Mutating an antibody Fv against an HTH marR-type domain-containing protein

The target is an HTH marR-type domain-containing protein: MLEPRQLNETDREILEFMARDGGRVTPSWVAEETDNKRAYVSQRLKRLKEHAHIEQPHRGLWVLVDDPREADDE

The starting Fv, numbered sequentially along each chain: VH: QVQLQQSGAELARPGASVKLSCKATGYTFTRYPIQWVKQRPGQGMEWIGAISPRSGSTRYTQKFKGKATLTADKSSSTAFMQLRSLASEDSAVYYCARVDYGYRRGGSNYWGQGTTLTVSS VL: QAVVTQESALTTSPGETVTLTCRSSTGAVDVFNYVNWVQEKPDHLFTGLIGGTSNRLPGVPARFSGSLIGDKAALTITGAQTEDEAIYFCALTDRGLTVFGGGTKLTVL

Co-folded model of the target and the binder:
């Protein structure tokens, strides 16, 4: 599990976009929305998955499982 | 137990503004968006928009841009919807509901009890 | 803006299986968007049934299931009960915007 301080700005943008969009995203949607390269977004998504914060149930689809950002603004 | 408690009925005049509230209890307010829905007889359900309480980020259906403003106060765990330039077509029951991303650990789609707004001259 | 279409009314009998559908005007309902199903009973009593297209919410009877059938989302009630007589709304969410269908009035005779 990542601690909030271990998240970079791109991680936080990805998580905010996922939370807003019902927890389901594609790398292309995130890259377009956050003005990032798709390859970089995919890299950050894989890191979030490695720490069990998101899952990939289908090729090209990522879903939020456990948001590592500060819940009550910790 | 998750609960969304909405503010009481409102009576307003055309051209006025109103601010409706939705207080959340029983869960961490910042983890889930709050959506707002309008229900009029014969019109079914209209989705107004949603707010992420963590960031204040909002989304609106085009019809409600400029009509509705969604805000959230983390300290009181309360979401708000302001409706401006009220007209008779704004008379409806307004619901807040928690948007659950529904996956694995998902909570429930919890609804407030509704707030009736009547706009009359 | 998408238009979400549901059957206006369906009639079934206790013990029968009934399927309600939810279709979008803008494209297929698939794994890249999602549908919630909500039951409305008299006196504006709303109960969530299905989230994320297929995930039964806690406390919802096992006879309710959500799925994709072709390019539509579906709510299936396997072994309908008289208390299932209600209006069923689907709500399609795509990229953070949600559209409700018109609702299906289910009559159980």
């Amino acid at each position: 599990m990542l601690e909030p301080r271990q998240l970079n700005e791109t991680d936080r943008e990805i998580l905010e976009f996922m939370a807003r969009d019902g927890g389901r995203v594609t790398p292309s949607w995130v890259a377009e929305e956050t003005d990032n390269k798709r390859a970089y977004v995919s890299q950050r998504l894989k890191r979030l998955k490695e720490h069990a914060h998101i899952e990939q149930p289908h090729r090209g689809l990522w879903v939020l499982v456990d948001d590592p950002r500060e819940a009550d603004d910790e | 137990q998750v609960q969304l408690q909405q503010s009481g009925a409102e009576l307003a005049r055309p051209g006025a503004s109103v601010k409706l509230s939705c207080k959340a209890t029983g869960y961490t307010f910042t983890r889930y968006p709050i959506q707002w829905v309008k229900q009029r007889p014969g019109q079914g359900m209209e989705w107004i928009g949603a707010i992420s309480p963590r960031s204040g980020s909002t989304r609106y259906t085009q019809k409600f841009k400029g009509k509705a403003t969604l805000t959230a106060d983390k300290s009181s765990s309360t979401a708000f919807m302001q409706l401006r330039s009220l007209a008779s077509e704004d008379s409806a029951v307004y619901y807040c509901a928690r948007v659950d991303y529904g996956y694995r650990r998902g909570g429930s789609n919890y609804w407030g009890q509704g707030t009736t707004l009547t706009v009359s001259s | 803006q998408a238009v979400v279409t549901q059957e206006s009314a369906l009639t079934t009998s206790p013990g029968e299986t009934v399927t309600l559908t939810c279709r979008s005007s803008t494209g297929a309902v698939d794994v890249f968007n999602y549908v919630n199903w909500v039951q409305e009973k008299p006196d504006h009593l709303f109960t969530g049934l299905i989230g994320g297209t297929s995930n039964r919410l806690p406390g919802v009877p096992a006879r309710f299931s959500g799925s994709l059938i072709g390019d539509k989302a579906a709510l299936t009630i396997t072994g309908a009960q008289t208390e299932d007589e209600a209006i069923y709304f689907c709500a399609l969410t795509d990229r953070g915007l949600t559209v409700f269908g018109g609702g299906t009035k289910l009559t159980v005779l």

None of these antibodies has been made or tested, so every structure and binding effect is a prediction.

Round 1 is heavy S55K + heavy R59E. The serine hydrogen-bonds to target E16, and the arginine forms a salt bridge with target D21 while lying close to target R20. The predicted effect on binding is unfavorable, so the starting Fv remains the template, the best design so far and the one each round builds on. The mutant has no reliable pose. Its charges look complementary to target E16 and R20, but the existing polar contacts may be worth more.

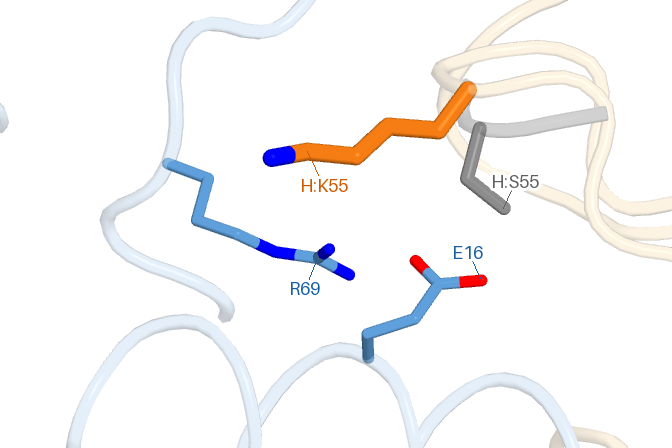
Heavy S55K is overlaid on the template pose near target E16 and R69, with the old side chain gray, the new one orange and the target blue. Throughout, dashed lines are the polar contacts of just the one model drawn; the discussion ignores those that don't recur across predictions.

Round 2 tries heavy S55R + light G96P, replacing the same serine and a glycine that grazes target D21. With these applied, binding is presumably reduced. There is no trustworthy pose to inspect, but a long cation may fit poorly at heavy 55, or proline may distort CDR-L3.

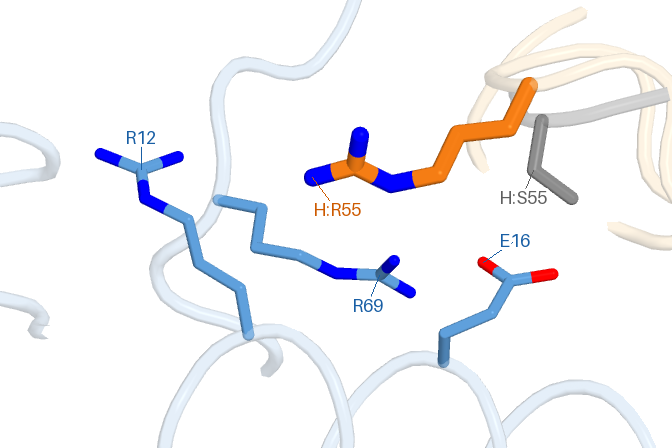
Heavy S55R is overlaid on the template pose beside target R12, E16 and R69.

Round 3, heavy R59T + heavy Y103A, shortens the arginine paired with target D21 and a tyrosine resting on target V63. Assuming the Fv acquires both, the complex is expected to be less stable. The mutant cannot be placed with confidence; losing either the salt bridge or the aromatic packing could be responsible.

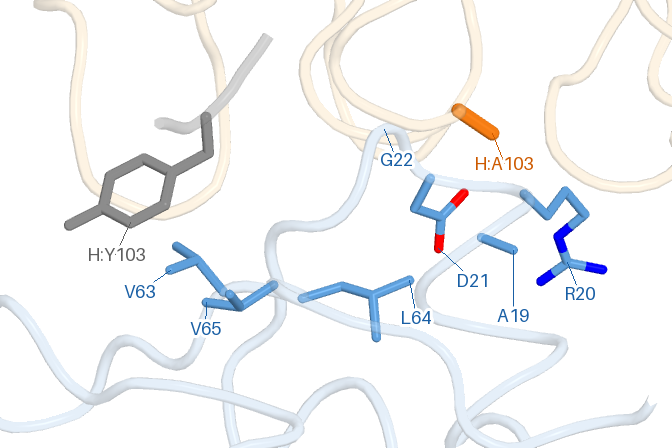
Heavy Y103A is shown in the template pose with target V63, L64 and V65.

Round 4 is heavy N109D + light D94Y, at two positions without steady target contact. The predicted call on binding is favorable, and both enter the template. Neither new residue holds a contact either, but heavy S57 gains a hydrogen bond to target R20, and heavy Y103 pairs its backbone with that of target L64. The effect may be indirect, through the conformations of the CDR3 loops.

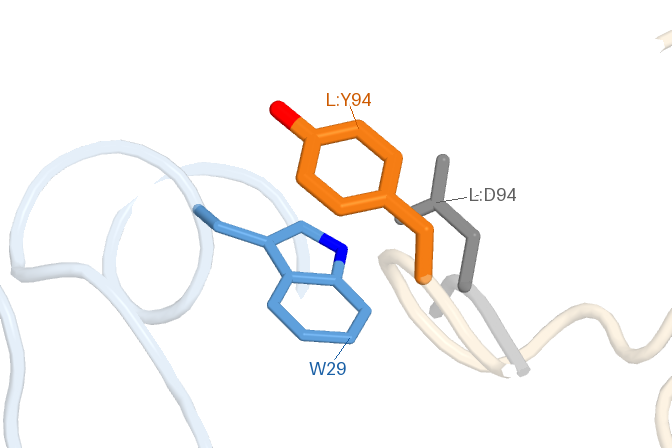
Light D94Y is shown with target W29.

Round 5, heavy R54N + heavy R59S, replaces two arginines. In this template the first pairs with target E70 and the second with target D21 and E33, though each also sits near a target arginine. With both replaced, binding is presumably weaker, and no dependable pose emerges. The salt bridges probably outweigh the nearby repulsion.

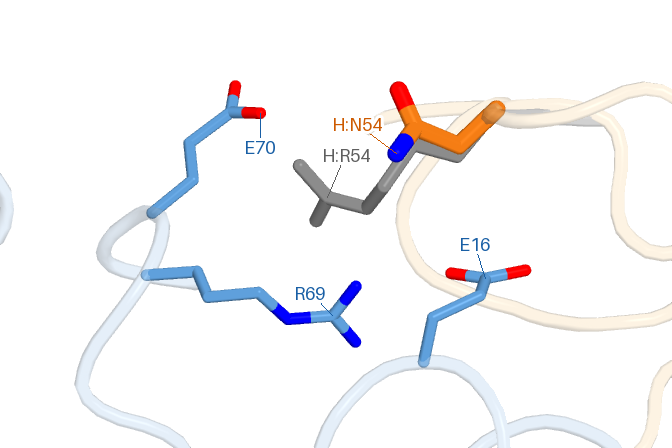
Heavy R54N is overlaid on the template pose near target E16, R69 and E70.

Round 6 is heavy Y101F + light G96L. The tyrosine lies against target R20 and G22, while the glycine brushes target D21 and W29. With these in place, the modelled complex is less stable, and its geometry is uncertain. Both substitutions of light G96 have now accompanied a loss, suggesting that this turn needs glycine's small size or flexibility.

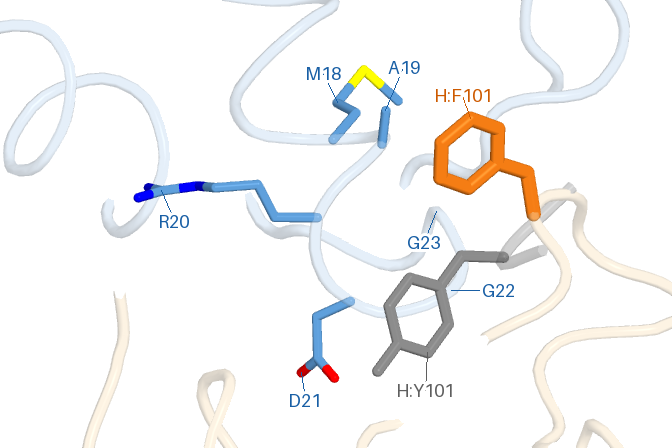
Heavy Y101F is shown beside the target stretch from M18 to G23.

Round 7 tries heavy Y101F + heavy G102L, pairing the same tyrosine mutation with one at a glycine that just reaches target L64. The predicted effect is strongly favorable, and the pair joins the template. Heavy F101 contacts target A19, G22, G23 and L64, with a main-chain hydrogen bond to that G23, and heavy L102 covers target L64 and V65. Elsewhere, light F32 picks up target W29. CDR-H3 seems to bury a largely nonpolar patch more fully. The contrast with round 6 points to the partner mutations, leaving the phenylalanine's own contribution unresolved.

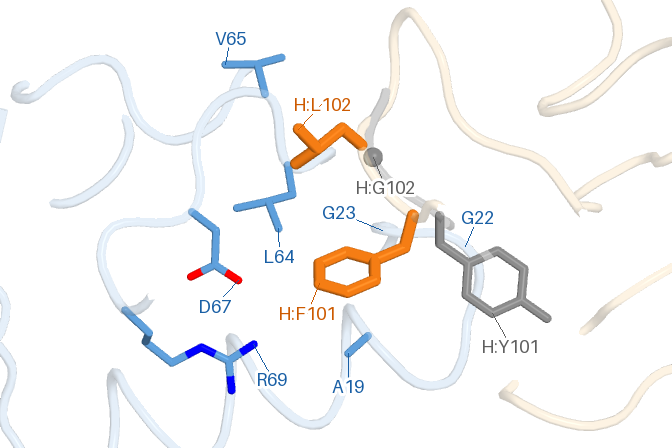
Heavy Y101F + heavy G102L are shown with target A19, G22, G23, L64 and V65.

Round 8 is heavy R54D + light T93V. The arginine now lies along target R69 and pairs with target D73; the threonine touches target D21 and makes a backbone hydrogen bond with target R24. With these applied, binding is presumably much reduced. No credible pose results, but aspartate would face several target carboxylates, a plausible source of repulsion. The valine may also contribute.

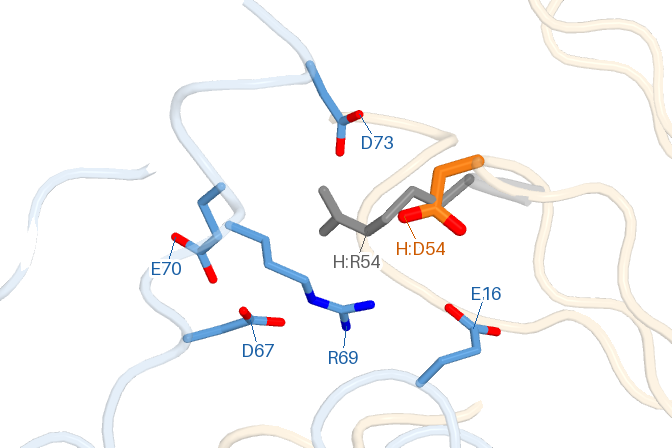
Heavy R54D is overlaid on the template pose among target E16, D67, R69, E70 and D73.

Round 9, heavy L102F + light Y94H, alters the leucine on target L64 and V65 and a tyrosine that has settled against target W29. Given both mutations, the complex is expected to be far less stable. Without a firm pose the cause is conjecture: phenylalanine may be too bulky here, or histidine a poorer partner for the indole.

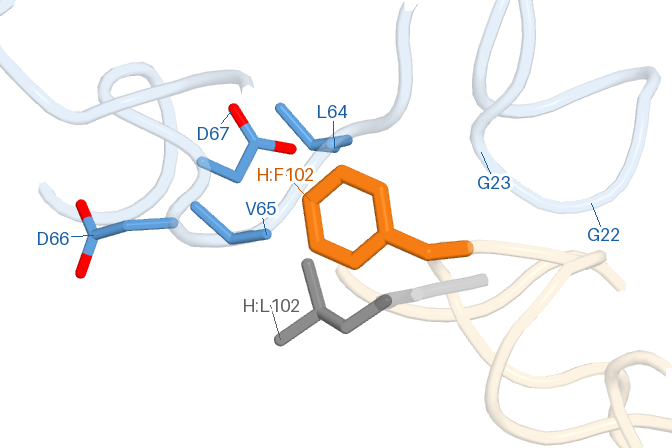
Heavy L102F is shown in the template pose near target G22, G23, L64 and V65.

Round 10 is heavy T30V + heavy S52L, removing hydroxyls from residues that hydrogen-bond to target D73 and E16, respectively. The binding prediction is favorable, and both are carried forward. Heavy V30 only skims target D72, whereas heavy L52 sits on target A19 and R20. Target D21 also gains a salt bridge from heavy R59 and a main-chain hydrogen bond from light G96. Nonpolar packing on the target helix probably repays the lost hydrogen bonds.

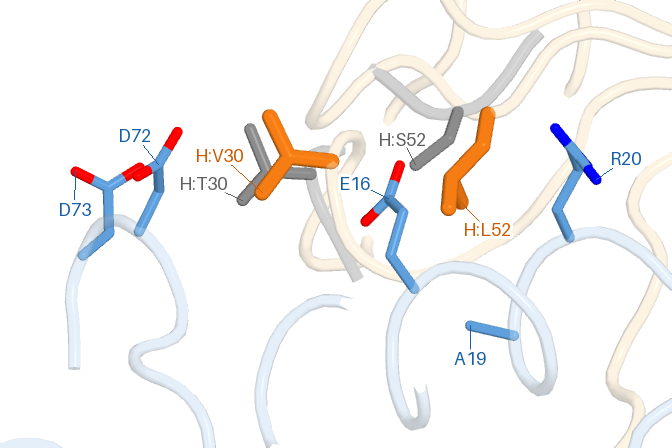
Heavy S52L + heavy T30V are shown with target E16, A19, R20, D72 and D73.

Round 11 is heavy F101L + light R95L. The phenylalanine currently touches target D21 and G22, and the arginine lies on target W29 while pairing with target E32. With both applied, binding is presumably much weaker. Heavy L101 reaches target A19, R20 and G22. Light L95 keeps target W29 but has no salt bridge, and light F32 and Y94 both lose that tryptophan. The arginine may organize this whole cluster, although losing the heavy-chain ring could matter too.

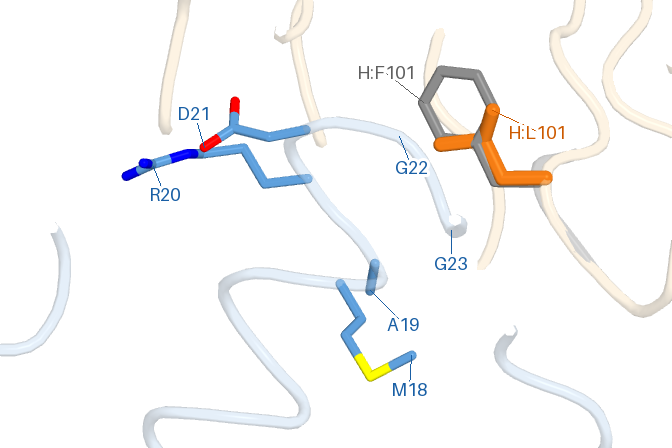
Heavy F101L is shown alongside target residues M18 to G23.

Round 12, heavy T58W + light R95V, changes the same arginine and a threonine with no persistent contact. Assuming the Fv takes both, the predicted complex is far less stable. Heavy W58 scarcely reaches target R20. Light V95 touches target W29, but light F32 and Y94 again let go of it, so a nonpolar contact alone seems insufficient.

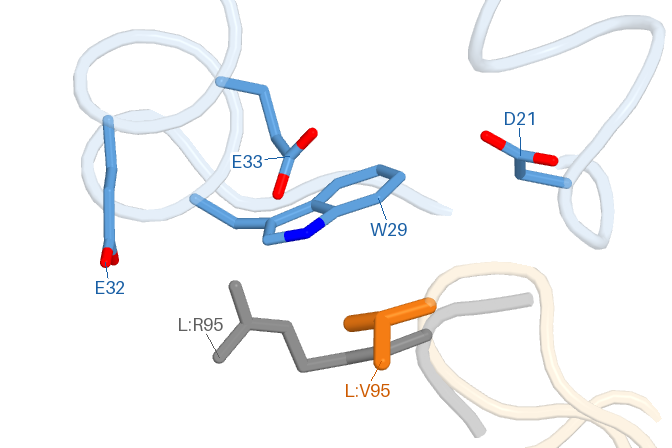
Light R95V is shown with target D21, W29, E32 and E33.

Round 13 is heavy S55T + light G52Y. The serine hydrogen-bonds to target E16, and the glycine lightly touches target R24. The computed effect on binding is unfavorable. Yet heavy T55 keeps the hydrogen bond, and light Y52 packs against target G22 and R24, bonding to the former's backbone. Light F32 does lose target W29, but the contacts do not clearly explain the result.

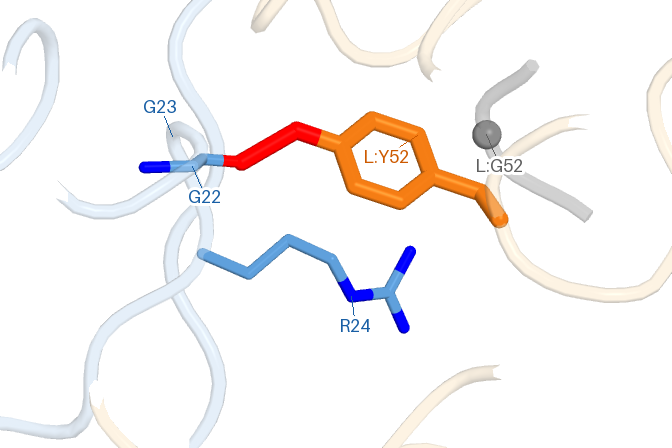
Light G52Y is shown near target G22, G23 and R24.

Round 14, heavy L102V + light R95L, trims the leucine on target L64 and replaces the arginine at target W29 and E32. With this pair, binding is presumably reduced. Heavy V102 covers target L64 and V65, although heavy Y103 loses the latter. Light L95 stays on target W29 while light F32 and Y94 come away. That disruption and the missing salt bridge are likely contributors.

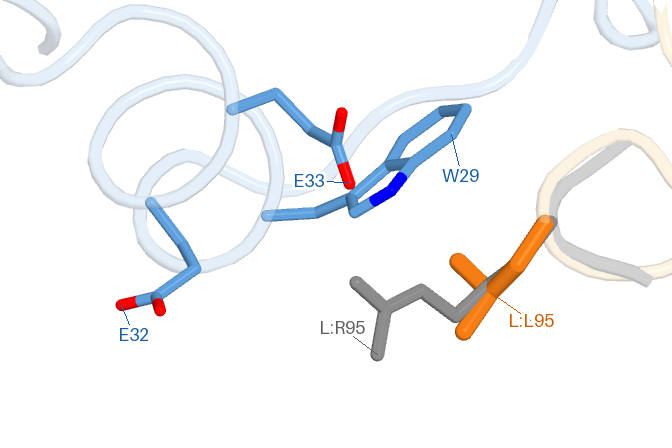
Light R95L is shown with target W29, E32 and E33.

Round 15 is heavy R54N + light R95P. The heavy-chain arginine rests on target R69 and bonds to the backbone of target E70; the light-chain one holds target W29 and E32. Should the Fv acquire both, the complex is expected to be much less stable. Its pose is unresolved, but two arginines are gone from an acidic surface, and proline may also strain CDR-L3.

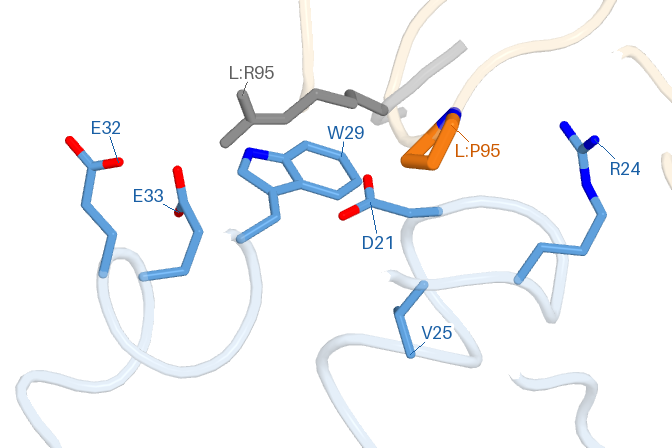
Light R95P is shown among target D21, R24, W29, E32 and E33.

Round 16 tries heavy L52S + light R95L, reverting the leucine on target A19 and R20 and again replacing the partner of target W29 and E32. The predicted call is strongly unfavorable. Heavy S52 recovers its hydrogen bond to target E16, and light L95 touches target W29, but light F32 and Y94 release that ring and light G96 loses its bond to target D21. The drop is larger than in round 14, consistent with a useful role for heavy L52.

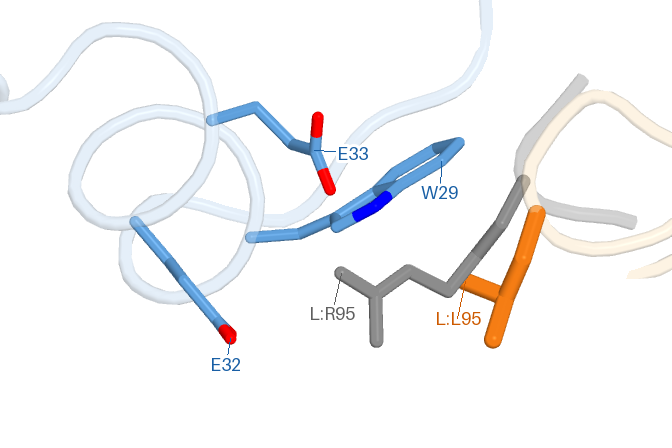
Light R95L is drawn beside target W29, E32 and E33.

Round 17 is heavy G106A + light V31L. The glycine has no steady contact, while the valine touches target H58 and L61 and makes a backbone hydrogen bond with target R24. With these applied, binding is presumably enhanced, and both enter the template. Heavy A106 meets target G22, while light L31 keeps only target H58. Heavy R54 regains its salt bridge to target D73 as heavy R59 loses its own to target D21. The added methyl may fill space over the target glycine, but the mixed contact changes leave the cause open.

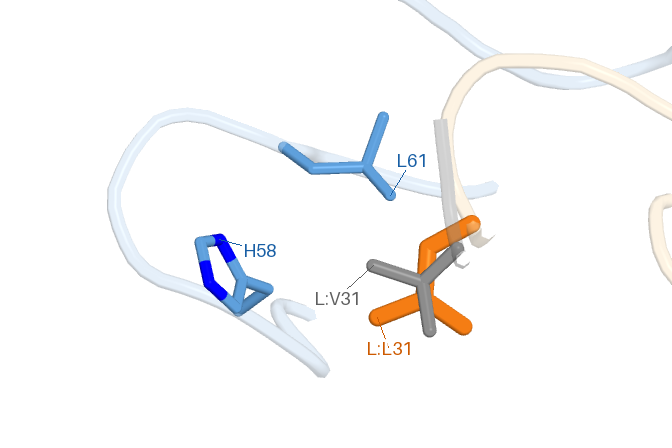
Light V31L is shown with target H58 and L61.

This template is the best design overall, predicted to bind far better than the start. It carries heavy T30V + S52L + Y101F + G102L + G106A + N109D and light V31L + D94Y: VH: QVQLQQSGAELARPGASVKLSCKATGYTFVRYPIQWVKQRPGQGMEWIGAILPRSGSTRYTQKFKGKATLTADKSSSTAFMQLRSLASEDSAVYYCARVDFLYRRAGSDYWGQGTTLTVSS VL: QAVVTQESALTTSPGETVTLTCRSSTGAVDLFNYVNWVQEKPDHLFTGLIGGTSNRLPGVPARFSGSLIGDKAALTITGAQTEDEAIYFCALTYRGLTVFGGGTKLTVL

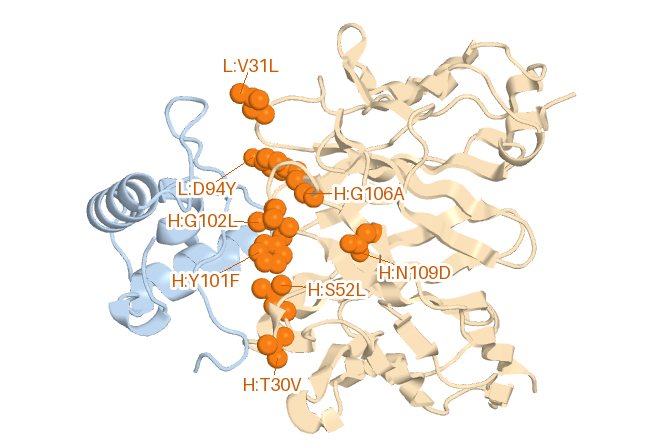
The whole final complex is shown with the target pale blue, the Fv pale orange and the mutated side chains as orange spheres.

The predictions favor a nonpolar center, with heavy L52 on target A19 and R20, heavy F101, L102 and Y103 over target V63 to V65, and a small heavy A106 against target G22. Main-chain hydrogen bonds to target G23 and L64 accompany this packing. On the light chain they favor an aliphatic residue at 31 against target H58, and aromatics at 32 and 94 joining light R95 around target W29.

Around that center, they favor arginines that reach carboxylates, even with like charges nearby: heavy R54 to target E16 and D73, heavy R59 to target E33, and light R95 to target E32 and E33. They argue against removing these arginines, putting a long cation at heavy 55, replacing light G96, or resizing heavy F101 and L102, and extra contacts alone do not ensure a predicted gain. Since the mutations all come in pairs, each single-position preference is an inference, best supported where it recurs, as at light R95.